# Reshaping a nanobody against an Imm1 family immunity protein

The target, an Imm1 family immunity protein from Polymorphospora: MKFAVQWGRNAAVPVATVEELDTVLDHITDERRPQMVNLFNPDHGDPWDEQRILQIGLGNPDRSFAYLDPDQVWAVDPTLEPASEPIWFNYGGTPTEYSTARTRIHPATARQAARDFLTTDGQRPGHIDWQPMTGQV

The starting binder, a nanobody (VHH): QVKLEESGGGLVQAGGSLRLSCAASGRTFIIKAMGWFRQTPGKERELVAAINWFGAVTHYADSVKGRFTISRDNAKSTVYLQMNSLKPEDTAVYYCAARAGFREKIYWGPGTQVTVSS

A model of the two together, with the target as the first chain:
């Protein structure tokens, strides 16, 4: 099991265990700058046709997102109302506004989704509601 | 909402080298993957090389492995195709392409001619 974590303009960092994953995600969170973080297996899938990528938001204290490509689904906590304003995350070096419909999970939920994605070798994380939302970023 | 501009094509002797560049502009943060395709008259466009936008994971057609290298400039929205040890059969129009995701539109550049003389 070999995954990689990528954020901002940084080179991807390999992770093989939940402990290694959590260490990297803690580092990103401690910077206190909201980041979109990519999690993927660099050896799985053709980058043009299909590569499974989990994207999560880290660094905002209250709200986050989780998006799974190519499924085009976003995690939603049905008990968490949409925020009053869009939330910014740094997408590959570019501050990017995420809609209130897409930022409907807590950071802890995003972290658990990342762990589940790694431990299932890239399967859709369970125990989370996923809603299809396309063409709205 | 993404525009691609290619450069670097031309005429070269067999065994020579060329470097193609493709600059992306517009909503480039939506790009998931970029690739180079080529087409000769009467044939379907074929994938030559692809790269994911953020992790530098690459894929190559068998016919170009070991001779061509795709790369990206992290500071610019630009991908490159370094073509070494060129053969006459590499003669084609080369197209840069960008893909925003599954079911998303593929964005194409206008194409640049590469001609390899024997």
């Amino acid at each position: 099991m070999k995954f990689a974590v990528q954020w901002g303009r940084n080179a991807a960092v390999p992770v093989a265990t939940v402990e290694e994953l959590d260490t990297v995600l803690d580092h990103i969170t401690d910077e206190r700058r909201p980041q979109m973080v990519n999690l993927f297996n660099p050896d799985h899938g053709d980058p043009w046709d299909e590569q499974r990528i989990l994207q999560i938001g880290l660094g905002n204290p209250d709200r986050s997102f989780a998006y799974l490509d190519p499924d085009q689904v976003w995690a939603v906590d049905p008990t968490l109302e949409p925020a009053s304003e869009p939330i910014w995350f740094n997408y590959g070096g570019t501050p990017t506004e995420y809609s209130t419909a897409r930022t409907r999970i807590h950071p802890a939920t995003a972290r658990q989704a990342a762990r589940d994605f790694l431990t299932t070798d890239g399967q859709r994380p369970g125990h989370i509601d996923w809603q299809p939302m396309t063409g709205q970023v | 909402q993404v525009k691609l501009e290619e450069s670097g094509g031309g005429l070269v002797q067999a065994g020579g080298s060329l470097r193609l560049s493709c600059a992306a502009s517009g909503r480039t943060f939506i790009i998931k993957a970029m690739g180079w395709f080529r087409q000769t008259p009467g044939k379907e466009r074929e994938l030559v090389a692809a790269i994911n936008w953020f992790g530098a994971v690459t894929h190559y057609a068998d016919s170009v492995k070991g001779r061509f290298t795709i790369s990206r400039d992290n500071a610019k929205s630009t991908v490159y195709l370094q073509m070494n040890s060129l053969k006459p059969e590499d003669t084609a129009v080369y197209y840069c392409a960008a893909r925003a995701g599954f079911r998303e539109k593929i964005y194409w550049g206008p194409g640049t001619q590469v001609t390899v003389s024997s």

The site combines target strands bearing F40, I53, D69 and Y91 with a loop bearing P47 and W48. At the outset, the binder's CDR1 reaches D69 and Y91, CDR2 covers F40, I53 and P47, and residues from CDR1, CDR3 and the framework gather around W48. Numbering is sequential along each chain and follows no antibody scheme.

All structures and binding outcomes here come from computation rather than measurement.

## Round 1

In brief, what is the predicted binding consequence of F102Y+R103D?

Result: Improvement, and a large one. In CDR3, F102 lies against target P70 and makes a backbone hydrogen bond to Q72. Y102 instead settles among target Y67, W74, Y91 and V137, hydrogen bonding to Q55 and Y98. Tyrosine plausibly suits this aromatic patch because its hydroxyl also finds polar partners. Binder D103 rests on target G135, where R103 only grazes Q72, and may share the credit. This variant becomes the incumbent, the design on which further replacements are made.

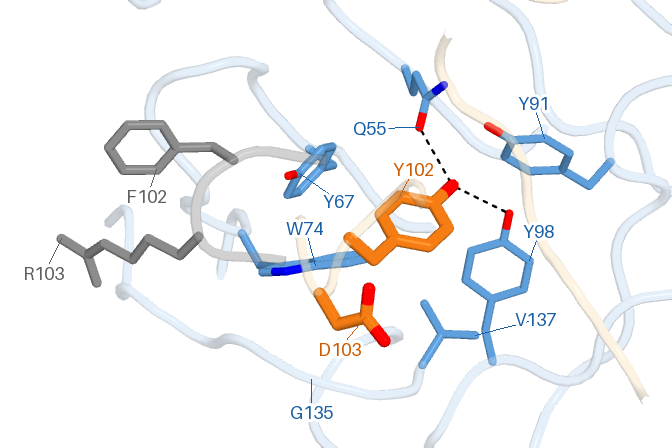
F102Y+R103D beside target Q55, Y67, W74, Y98 and G135, with old side chains gray, new ones orange and target residues blue. Dashes in these pictures mark polar contacts in a single prediction; the text counts only contacts that most of the models share.

## Round 2

Can you tell me whether R99W+Y102F damages the interface?

Result: Yes, predicted binding suffers greatly. The incumbent's R99 lies against target W48, hydrogen bonds to its backbone and forms a salt bridge with D49. Tryptophan lacks that charge, and phenylalanine lacks the hydroxyl of binder Y102. Lost polar contacts are a likely cause, though the variant cannot be placed reliably.

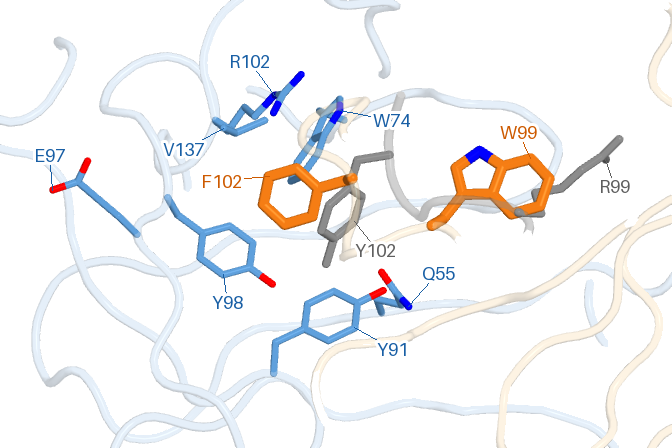
R99W+Y102F with target Q55, W74, Y91, E97 and Y98.

## Round 3

How does R99H+Y102V alter the interaction between binder and target?

Result: The modelled interaction is sharply diminished. No dependable pose emerges. Histidine is shorter than arginine and mostly uncharged, so it probably cannot hold the target's W48 loop in the same way, while valine seems too small for the aromatic patch.

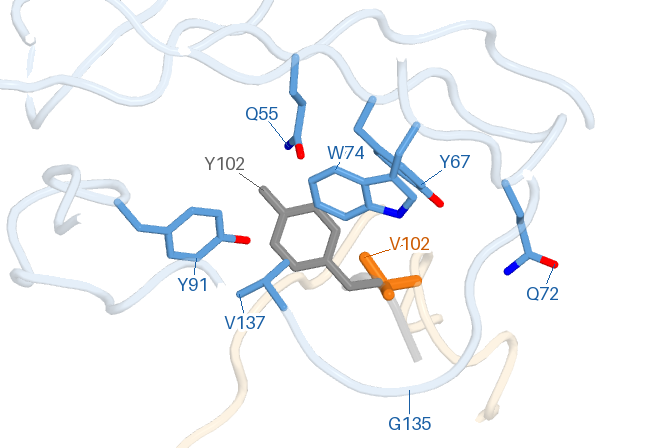
Y102V near target Q55, Y67, W74 and Y91.

## Round 4

What is G35R+F54D expected to mean for binding?

Result: Decline, and a steep one. Binder G35 skims target W48, and binder F54 lies on target Q6 and N38. The variant's placement is uncertain, but arginine may crowd W48, and aspartate puts a charge where a ring was packed.

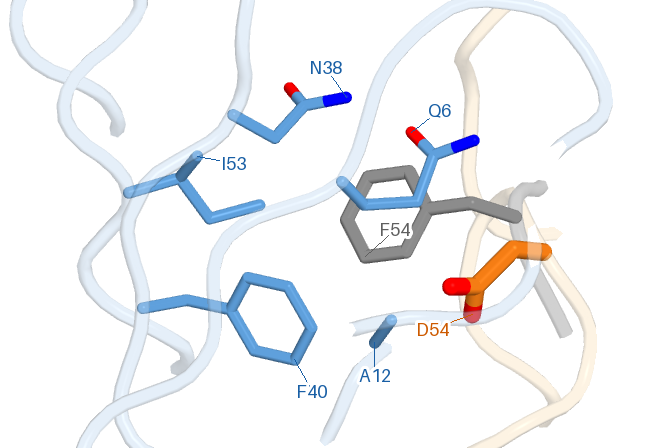
F54D, overlaid on the incumbent's pose, with target Q6, N38 and F40.

## Round 5

Does T58F+R99W+Y102L harm the interface?

Result: Yes, computed binding suffers badly. The binder adopts a different pose, with F58 against target D69, whereas T58 brushes P47. Binder L102 still reaches the aromatic patch but lacks tyrosine's hydrogen bonds, and W99 has no lasting contact. Losing these CDR3 attachments may be what lets the binder shift.

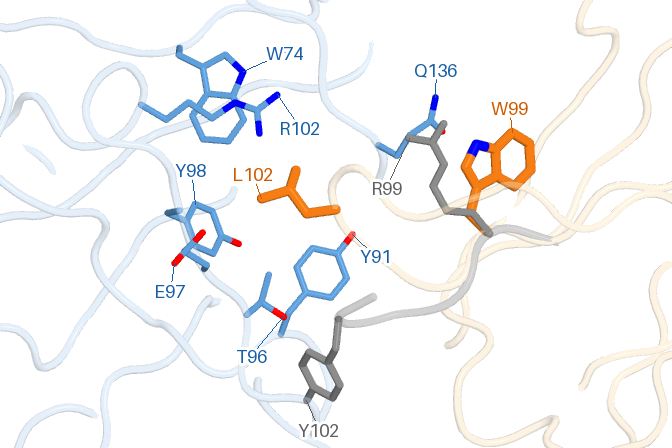
R99W+Y102L in the variant's pose, with target W74, Y91, T96 and Y98.

## Round 6

How does F54G+D103S+I106Y change the interaction?

Result: It is predicted to be much weaker. The replaced residues rest on separate parts of the target: F54 on Q6 and N38, D103 on G135, and I106 on W48. Glycine may leave a gap and tyrosine may crowd W48, but without a trustworthy pose the cause stays open.

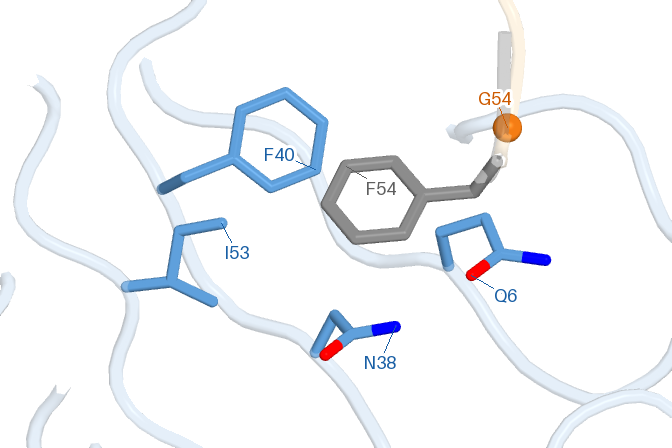
F54G alongside target Q6, N38, F40 and I53.

## Round 7

Briefly, what follows for binding from N52Y+Y102F?

Result: A large predicted decline. Binder position 52 trades a hydrogen bond to target Q51 for packing against P47 and I53. Binder F102 keeps contact with target Y67 and W74 but loses the hydrogen bonds to Q55 and Y98. This suggests that the hydroxyl matters, although N52Y may also contribute.

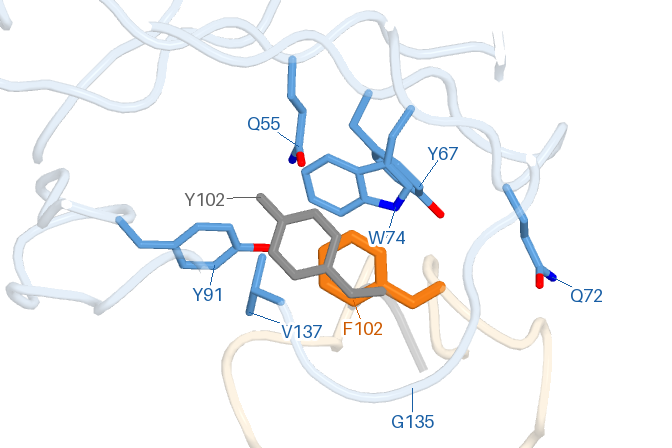
Y102F with target Q55, Y67, Q72 and W74.

## Round 8

Would V57S+Y102Q damage the interface?

Result: Yes, binding is expected to suffer heavily. Binder S57 hydrogen bonds to target Q51 but gives up valine's packing against F40 and P47. Binder Q102 only brushes target Y67, W74 and Y98, so a polar group without a ring appears a poor substitute for tyrosine.

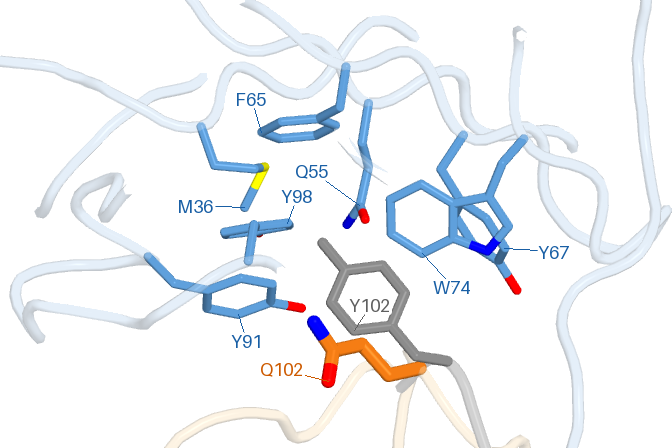
Y102Q near target Q55, Y67, W74 and Y98.

## Round 9

What does A50M+T58Y+D103Y do to the interaction?

Result: The computed interaction is greatly diminished. In the incumbent, A50 meets target W48, T58 grazes P47 and D103 rests on G135. Every replacement adds bulk, so crowding is possible, but the pose is too uncertain to tell.

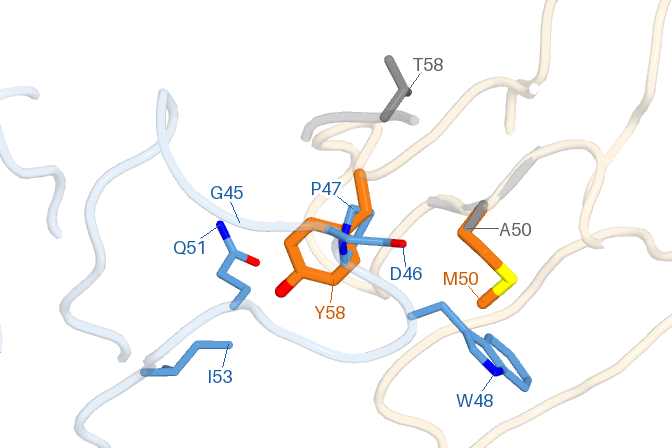
A50M+T58Y, overlaid on the incumbent's pose, with target D46, P47 and W48.

## Round 10

What is the predicted binding consequence of F54L+A100V+G101F?

Result: Improvement. Binder G101 makes no lasting contact, whereas F101 lies against target I53, Q55 and D69, plausibly filling unused space. Binder L54 keeps target Q6 and exchanges N38 for F40, while position 100 has no consistent partner before or after. Binder K32 also gains a salt bridge to target E50. No replacement is tested alone, and all three join the incumbent.

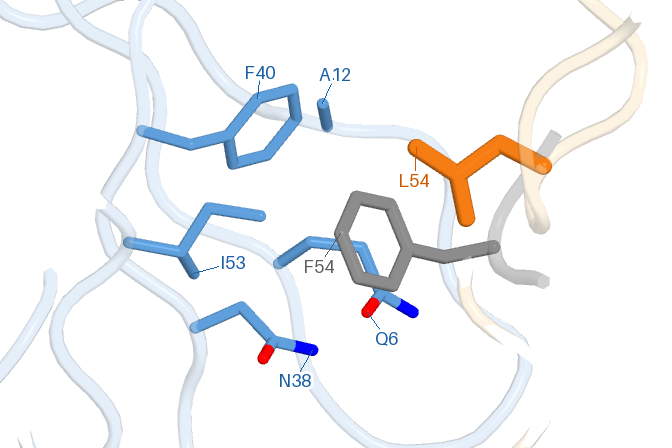
F54L beside target Q6, N38, F40 and I53.

## Round 11

Is K32S+L54V+D103R damaging to the interface?

Result: Yes, predicted binding suffers. Binder K32 forms salt bridges with target E50 and D69, while serine scarcely reaches D69. The shorter V54 keeps target Q6 but loses F40. These losses probably outweigh the backbone hydrogen bond that binder R103 gains to target Q72.

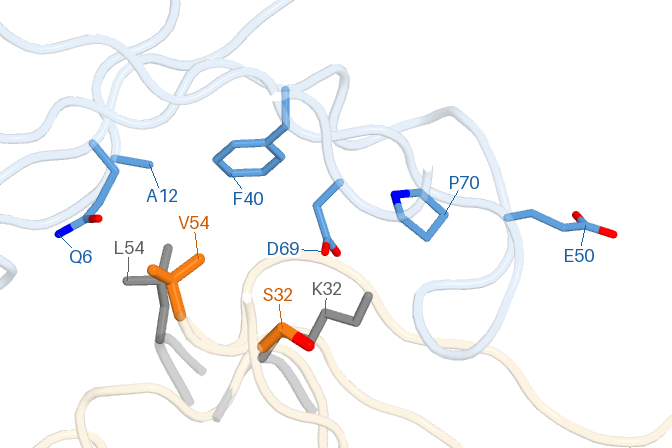
K32S+L54V with target Q6, F40, E50 and D69.

## Round 12

How does M34V+N52D+E104S alter the interaction?

Result: The modelled interaction is enhanced. Binder D52 sits against target P47, which N52 only skims. Position 34 remains marginal to target W48, and S104 gives up glutamate's hydrogen bond to target Q72. The contacts do not clearly explain the gain. All three replacements pass into the incumbent.

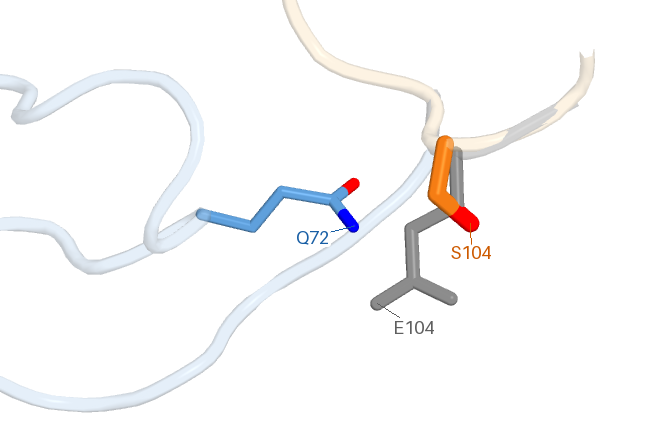
E104S next to target Q72.

## Round 13

Can you say whether I51L+W53M+R99K harms the interface?

Result: Yes, binding is expected to suffer. Binder W53 covers target N38, F40 and I53, while methionine finds no stable contact. Binder K99 preserves the hydrogen bond to target W48 and the salt bridge to E50, and position 51 still just brushes P47. Losing the broad tryptophan ring is the likeliest cause, though it is not isolated.

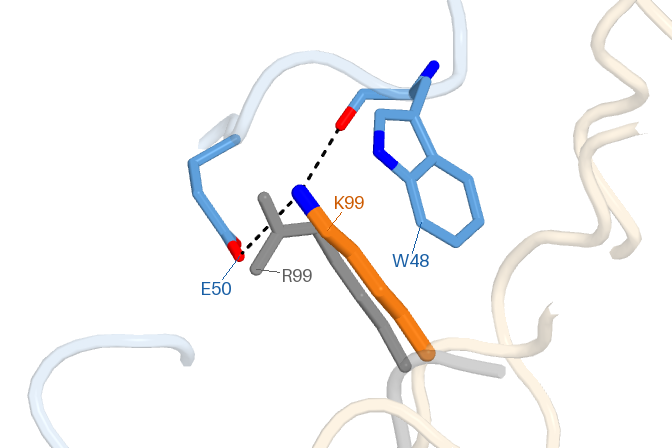
R99K beside target W48 and E50.

## Round 14

What is the computed effect of F29H+G35F+S104R on binding?

Result: Decline. Binder H29 adds a hydrogen bond to target T96. Where glycine and serine hardly touch the target, F35 meets P47 and W48, and R104 forms a salt bridge with E50. However, binder W53 loses target N38 and F40, and binder K32 stops packing against D69. The new contacts may come at the expense of better ones.

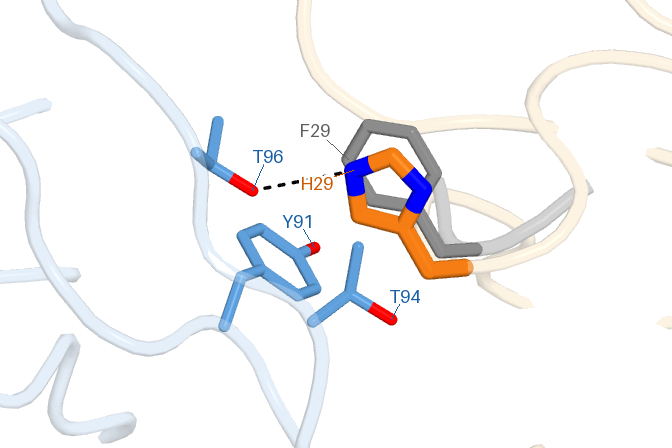
F29H with target Y91, T94 and T96.

## Round 15

Does I30V+A33M damage the interface?

Result: Yes, modelled binding suffers. Binder position 30 grazes target Y91 either way, and M33 adds target W48 to alanine's contact with P47. Yet binder A50 loses P47, and W53 again loses target N38 and F40, which binder L54 takes over. Extra bulk beside the target loop may displace CDR2.

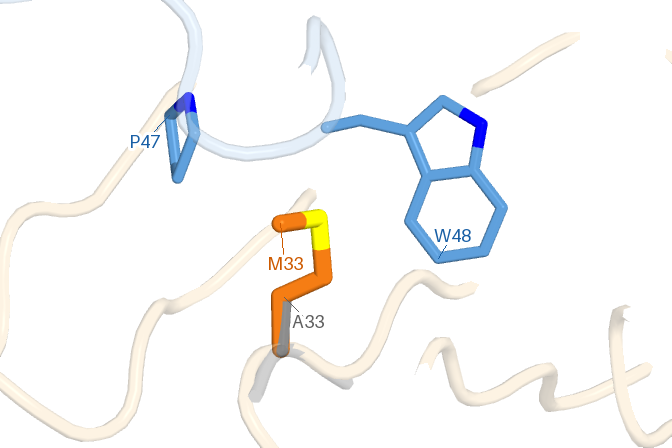
A33M beside target P47 and W48.

## What does this target want from a binder?

The best design is the incumbent from round 12, carrying M34V+N52D+F54L+A100V+G101F+F102Y+R103D+E104S. It is predicted to bind far better than the start, and its interface is modelled with confidence.

Its sequence: QVKLEESGGGLVQAGGSLRLSCAASGRTFIIKAVGWFRQTPGKERELVAAIDWLGAVTHYADSVKGRFTISRDNAKSTVYLQMNSLKPEDTAVYYCAARVFYDSKIYWGPGTQVTVSS

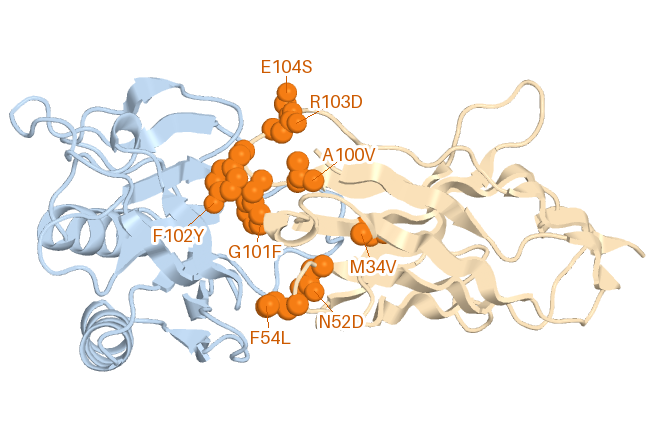
The final complex, with the target pale blue, the binder pale orange and side chains that differ from the start as orange spheres.

The predictions favor aromatic CDR3 side chains against the target's strands: phenylalanine at binder position 101 over target I53, Q55 and D69, and tyrosine at 102, packed among target Y67, W74 and Y91 and hydrogen bonded to Q55. They also favor positive charges at binder positions 32 and 99 facing target E50, with K32 reaching D69 as well. In CDR2, they favor tryptophan at 53 over target N38, F40 and I53, with leucine beside it at 54. Target P47 and W48 appear best served by small binder residues at 33, 35 and 50, flanked by hydrophobic F37, L47 and I106.

The predictions argue against replacing binder Y102, removing the charge at 32 or 99, losing the ring at 53, or adding bulk around the target's W48 loop. Because every round combines replacements, each preference at a single position remains an inference.